The target is bacterial coenzyme PQQ synthesis protein D (PqqD).

Target sequence: MKLKDGLIYREEDSVIFDTEKGKLIELNESANEIIKRLNNKTKRQIIEELKCLYPDSLEEEIEKFFEEFISDARKEGIIYE

Starting nanobody, numbered sequentially rather than by an antibody scheme: QVQLVESGGGLVQAGGSLRLSCAASGIIVSIGTMAWYRQDPGKQRALVARITIHGLLIYDDSVKGRFTISRDNAKNTVHLQMNSLKPEDTAVYYCNAYDDDTGEDYWGQGTQVTVSS

Predicted starting complex, target first:
Amino acid sequence: MKLKDGLIYREEDSVIFDTEKGKLIELNESANEIIKRLNNKTKRQIIEELKCLYPDSLEEEIEKFFEEFISDARKEGIIYE
Amino acid sequence: QVQLVESGGGLVQAGGSLRLSCAASGIIVSIGTMAWYRQDPGKQRALVARITIHGLLIYDDSVKGRFTISRDNAKNTVHLQMNSLKPEDTAVYYCNAYDDDTGEDYWGQGTQVTVSS
């Protein structure tokens, strides 16, 4: 999974600029934690790190959130595979 | 059936602020995305801001830094805080909700925003 080419990601500000479509995308805390790992880590690695960040959440809940977030991000044109 | 009710539109001077609100009512089981669109006379509706349940907030560049979208997931309510308003922001603003299960879009009747110079 990768961020779409041409997007400008600023991790420190939790934002993505889509200059082609003229849009700004703001990321909440959990979305930013996923996006910053997307190019360098597998789905399994990302889920394991999210479990460490959100220890009160069940693994099943984290996996469901991840899958639904990825679906949203694909629909919004942020990621591709 | 889902009904969307917008409020908060009106007349305001340039540089002013408005807060739009939209509440979804009816049988609401899977609203994943809520948004604000604007419509200018003779044009199709254009996205102003969209918010997903999973933490993406998408803005058109023309409102960057001036408008803020937020939602209350427990009440299925979306807000648009509109600051530093300009005459070119004058339009009818529509609330939109997307049902992830059915693939249906729901629309409000629209609320007029008028910004005078």

Every structure and effect on binding described here is computed, not measured in an experiment.

## Design 1

What does Y59R do in the nanobody's CDR2 loop?

It is predicted to bind far worse, so the starting sequence stays. Tyr59 pairs its backbone with target Leu24 and rests against Leu24 and Glu26 on a target strand. Arginine may be a poor substitute for the ring, but there is no reliable model of this complex to show why.

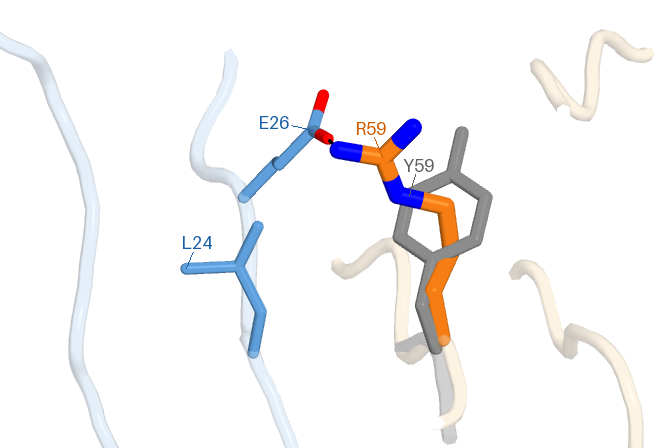
Y59R, with the old side chain in gray, the new one in orange, and target Leu24 and Glu26 in blue. The close-ups each come from a single predicted structure, whose polar contacts are dashed; the text goes by what most predictions agree on, which may be fewer bonds.

## Design 2

How does G32Y+L57R+Y98R fare, with an edit in each CDR?

This design is predicted to bind better and becomes the best design so far. Arg57 keeps leucine's backbone hydrogen bond with target Glu26 and adds a salt bridge to it, while binder Leu56 gains contact with target Ile25. Positions 32 and 98 make no lasting contact before or after. The charge pair is a plausible cause, though no edit is isolated.

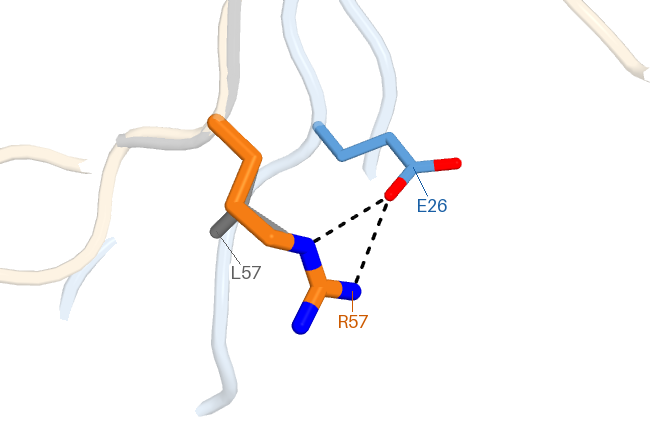
L57R beside target Glu26.

## Design 3

What happens with I53P+D100Q, in CDR2 and CDR3?

The nanobody is predicted to bind far better, and both edits carry forward. Binder Asp100 sits near target Asp72, negative beside negative. Neutral Gln100 presumably relieves that repulsion, and it lies against target Lys75. Position 53 only grazes Asp72 either way, but proline could stiffen the loop, so both edits may contribute.

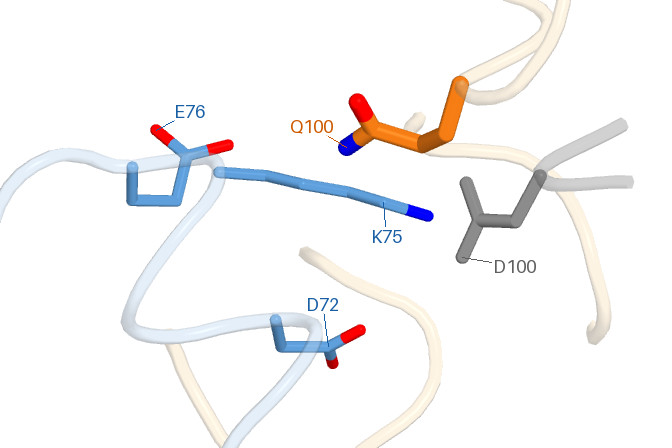
D100Q with target Asp72, Lys75 and Glu76.

## Design 4

What is the effect of R50H, at the start of CDR2?

The result is predicted to bind worse than the best design so far, so Arg50 stays. Its salt bridge with target Glu76 gives way to a hydrogen bond and packing, and binder Gly55 loses its backbone bond with target Asn28. Despite new contacts elsewhere, the shorter, mostly neutral histidine seems a poorer partner for this acidic helix residue.

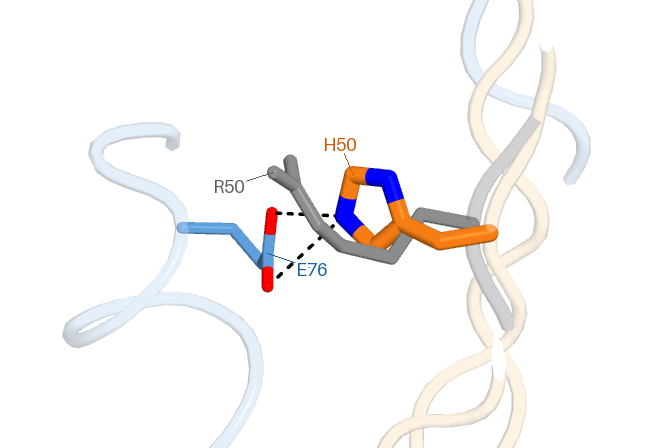
R50H next to target Glu76.

## Design 5

Where does G55R+Q100N lead?

It is predicted to bind far worse and is dropped. Beforehand, binder Gly55 bonds to the backbone of target Asn28, and Gln100 touches target Lys75. Afterwards, the nanobody cannot be placed with confidence. Glycine may allow a tight turn that arginine resists, but the shorter side chain at 100 could also matter.

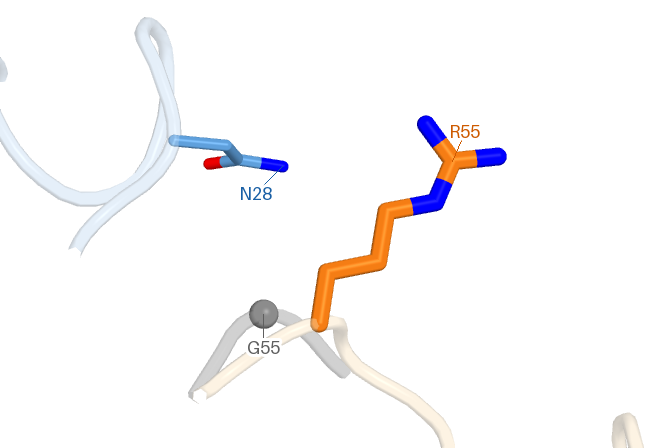
G55R near target Asn28.

## Design 6

What comes of T33I+T52Y+Y59T, across CDR1 and CDR2?

Predicted binding is worse, and none of the edits is kept. Tyr52 gives up threonine's hydrogen bond to target Asp72 and bonds to Glu76 instead. Thr59 still pairs with the backbone of target Leu24 but lacks tyrosine's packing against Glu26. Position 33 stays peripheral, while binder Asp60 loses its salt bridge to target Lys23. Any of these changes could contribute.

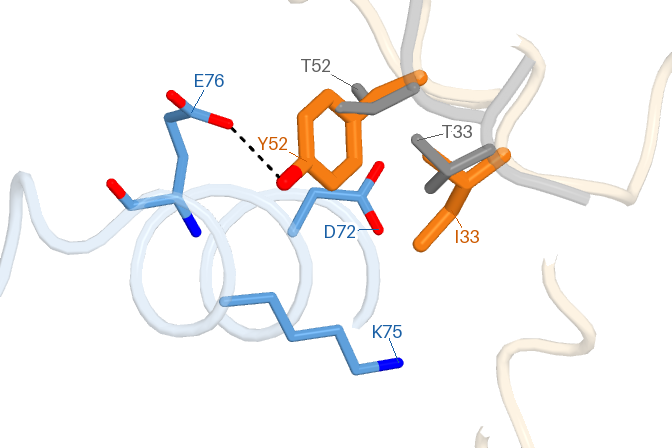
T52Y and T33I with target Asp72, Lys75 and Glu76.

## Design 7

What if H54G removes a side chain from CDR2?

The design is predicted to bind far worse, so His54 remains. Histidine lies against Glu68 and Asp72 on the target helix and hydrogen-bonds to Asp72, whereas glycine keeps only the bond made by its backbone. Neighboring binder residues Gly55 and Leu56 also lose contacts, suggesting that histidine helps seat the loop.

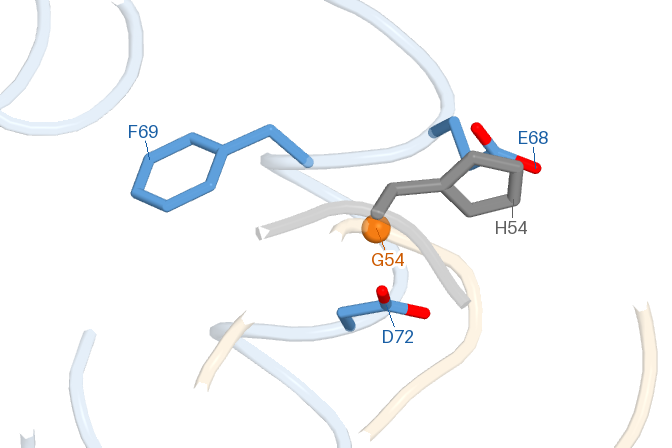
H54G with target Glu68, Phe69 and Asp72.

## Design 8

How does the CDR1 edit T33L turn out?

It is predicted to bind worse and is set aside. The small, polar threonine and the larger, nonpolar leucine both merely brush target Glu76, so the contacts do not explain the difference.

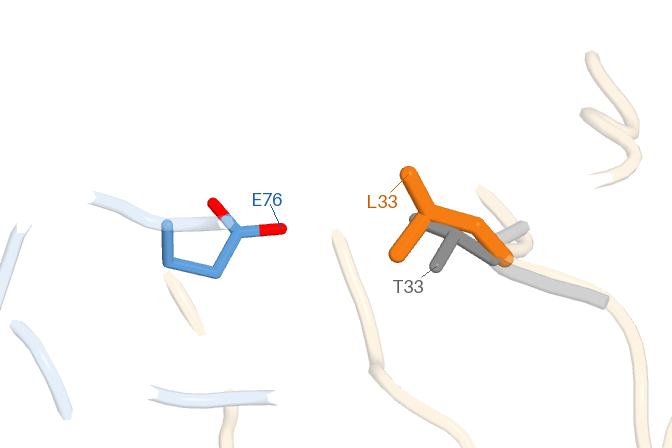
T33L near target Glu76.

## Design 9

What follows when R57Y exchanges a charge for a ring?

The nanobody is predicted to bind better, making this the best design so far. The backbone bond with target Glu26 persists, and packing against that residue replaces the salt bridge. A broad ring lying on the strand may be worth more than a charge pair, which must compete with water.

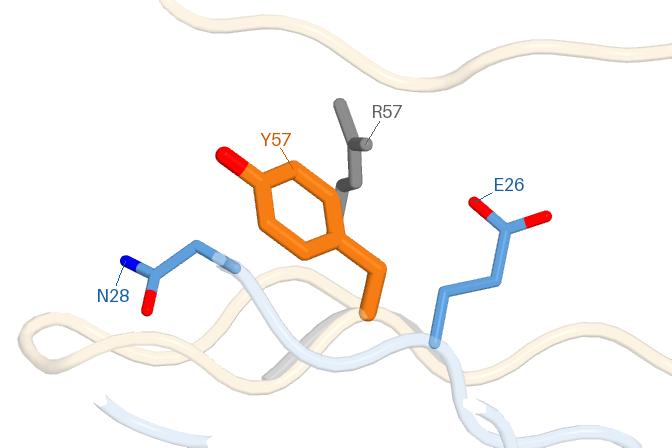
R57Y with target Glu26 and Asn28.

## Design 10

How does CDR2 respond to H54Y+Y57R+I58V?

This combination is predicted to bind far worse and is discarded. Tyr54 reaches target Phe65 and Phe69 but lacks histidine's side-chain hydrogen bonds to Glu68 and Asp72. Arg57 restores the salt bridge to target Glu26, undoing the previous favorable edit, and the smaller Val58 keeps isoleucine's partners. The lost hydrogen bonds may add to the cost of that reversal.

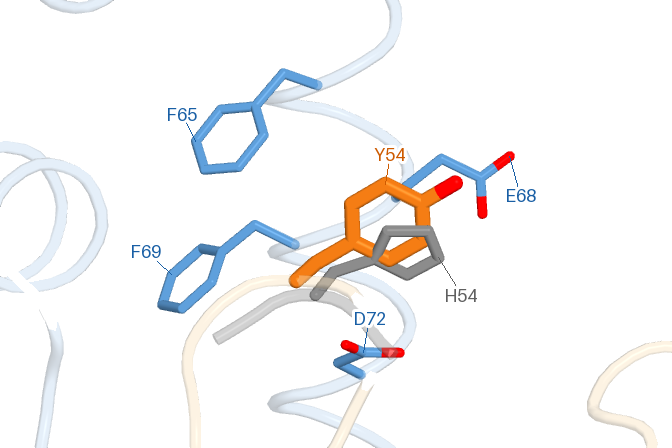
H54Y among target Phe65, Glu68, Phe69 and Asp72.

## Design 11

What about H54M, which puts a flexible, nonpolar side chain against the target helix?

It is predicted to bind far worse, and histidine is retained. Methionine touches target Phe65, Glu68, Phe69 and Asp72, but its side chain makes no hydrogen bonds to the acidic pair. Extra hydrophobic contact apparently cannot make up for leaving those carboxylates without their partner.

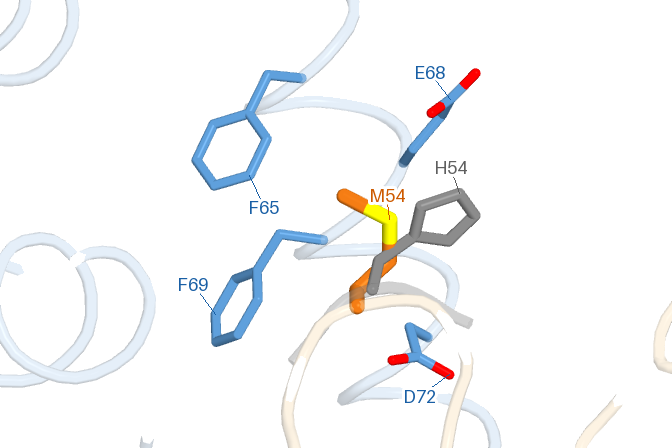
H54M with target Phe65, Glu68, Phe69 and Asp72.

## Design 12

What does I58P do where CDR2 runs alongside the target strand?

Modelled binding is far worse, so Ile58 stays. Isoleucine nestles among target Lys23, Ile25 and Glu76, while proline reaches only Ile25. The salt bridge from binder Asp60 to target Lys23 also disappears. Proline probably both underfills the space and distorts the extended backbone needed for strand pairing.

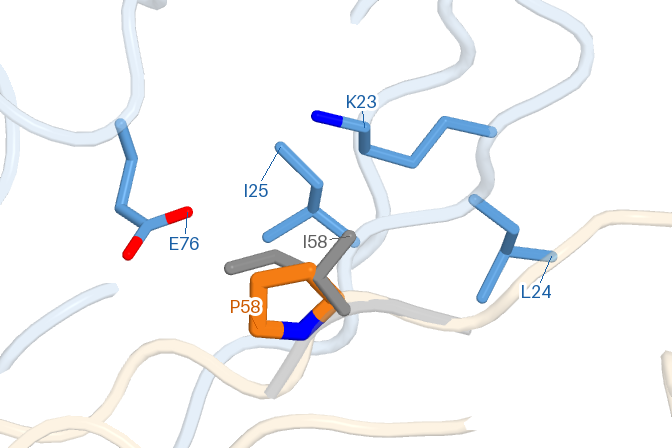
I58P with target Lys23, Leu24, Ile25 and Glu76.

## Design 13

What changes when L56I moves a side-chain branch within CDR2?

The design is predicted to bind better and takes over as the best design so far. Like leucine, Ile56 sits against target Phe69, Asp72, Ala73 and Ile78, though it no longer touches Glu76. Binder His54 gains contact with target Phe65 and Phe69. Branching closer to the backbone may fit this largely hydrophobic patch more snugly.

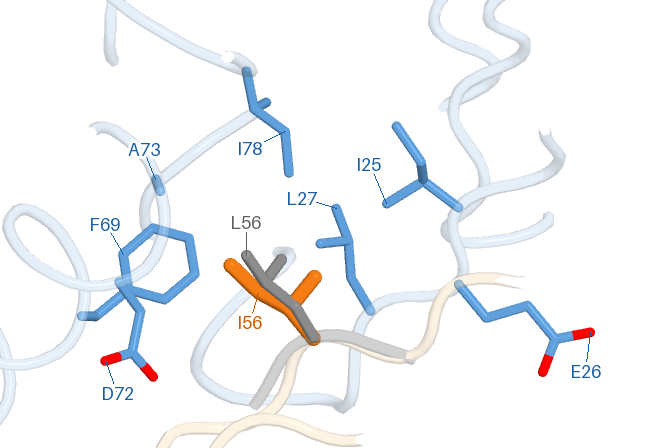
L56I with target residues including Phe69, Asp72, Ala73 and Ile78.

## Design 14

How does R50N+H54G+Y59I compare?

It is predicted to bind far worse and goes no further. The edits remove the arginine paired with target Glu76, the histidine bonded to target Glu68 and Asp72, and the ring resting on target Glu26. No dependable binding arrangement emerges. H54G is already costly alone, so the share of the other edits is unknown.

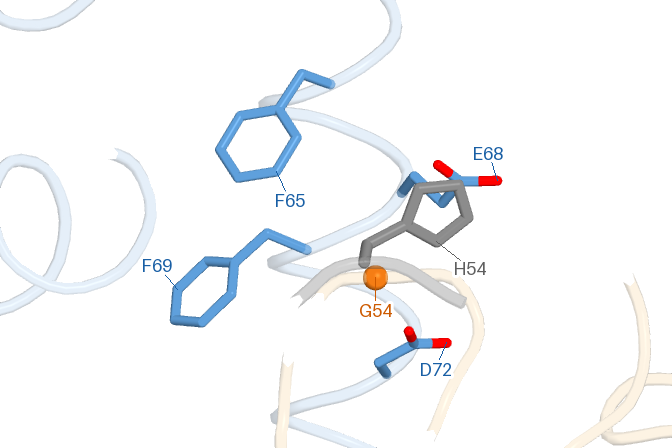
H54G beside target Phe65, Glu68, Phe69 and Asp72.

## Design 15

What if H54R offers the target's acidic helix a positive charge?

The nanobody is predicted to bind far worse, and the edit is dropped. Arginine keeps the same packing partners and forms a salt bridge with target Glu68, but the side-chain hydrogen bond to Asp72 is gone. Glycine, tyrosine and methionine lack it too, which suggests that histidine's compact hydrogen-bonding geometry matters more than charge.

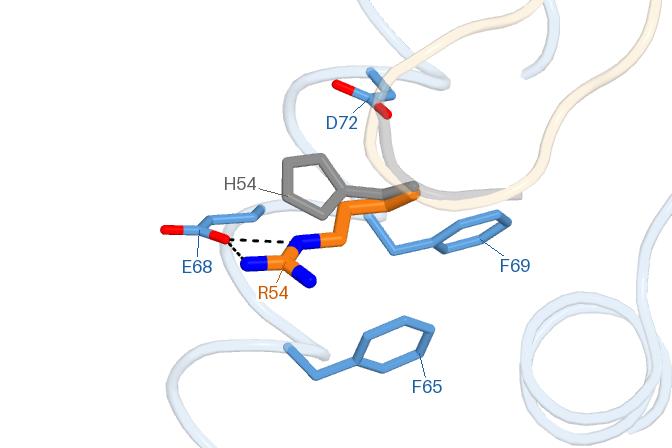
H54R facing target Phe65, Glu68, Phe69 and Asp72.

## Design 16

What results from editing both CDR2 tyrosines with Y57T+Y59F?

This design is predicted to bind worse, so both tyrosines stay. Backbone pairing survives, and Phe59 still rests on target Glu26, but Thr57 loses that packing. Binder His54 also slips away from target Phe65 and Phe69. The missing ring at 57 is the likelier cause, although the hydroxyl at 59 is not tested separately.

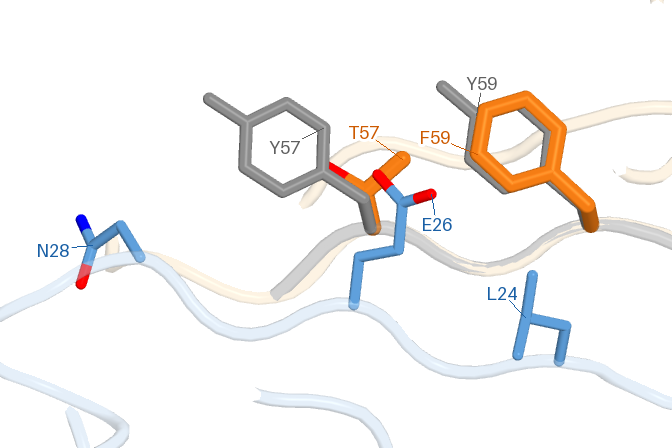
Y57T and Y59F with target Leu24, Glu26 and Asn28.

## Design 17

What happens when P53I restores the starting residue?

It is predicted to bind worse, so proline is kept. Both residues only skim target Asp72, but with isoleucine, binder Thr52 loses its packing there. This reversal separates position 53 from D100Q and suggests that proline helps in its own right, perhaps by shaping the loop.

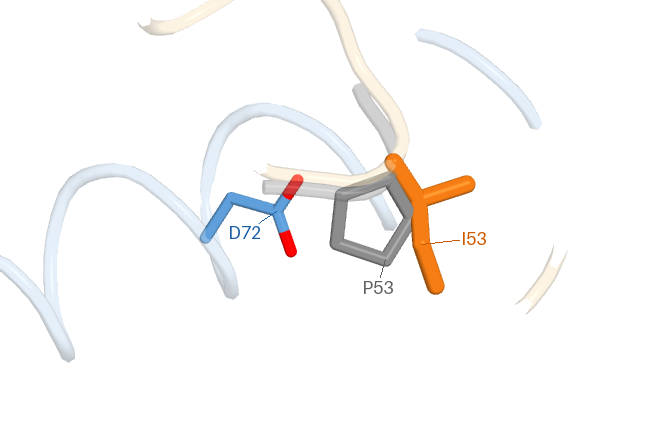
P53I near target Asp72.

## The best design and what the target favors

The best design overall carries G32Y+I53P+L56I+L57Y+Y98R+D100Q. It is predicted to bind far better than the start, with a confidently modelled interface.

Final sequence: QVQLVESGGGLVQAGGSLRLSCAASGIIVSIYTMAWYRQDPGKQRALVARITPHGIYIYDDSVKGRFTISRDNAKNTVHLQMNSLKPEDTAVYYCNARDQDTGEDYWGQGTQVTVSS

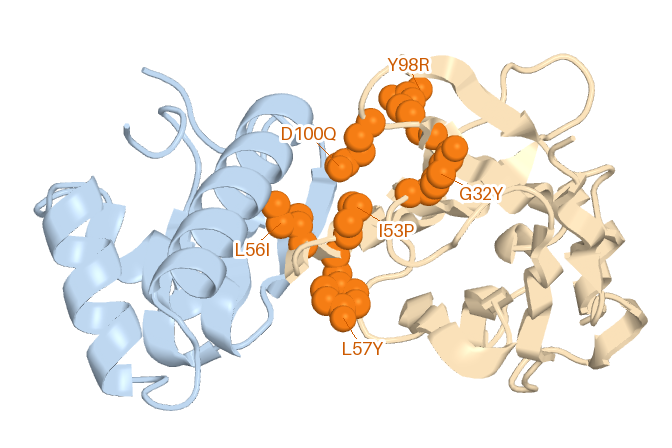
The final complex, with the target in pale blue, the nanobody in pale orange and the side chains that differ from the start as orange spheres.

The predictions favor a CDR2 that pairs with the target's strand while gripping its acidic helix. Along the strand, they favor tyrosines at binder positions 57 and 59 against target Glu26, with hydrophobic Ile58 between them. At the helix, they favor a positive Arg50, a small hydrogen-bonding Thr52, a rigid Pro53, a branched hydrophobic Ile56 and especially the polar ring of His54. Gly55 and neutral Gln100 also appear to suit the binder, although the evidence for them and for Thr52 comes from combined edits.

The predictions argue against replacing binder His54, putting proline at 58, leucine at 33 or an acid near target Asp72, and removing the rings at 57 and 59. They also caution against adding a salt bridge at the expense of good packing or a well-placed hydrogen bond.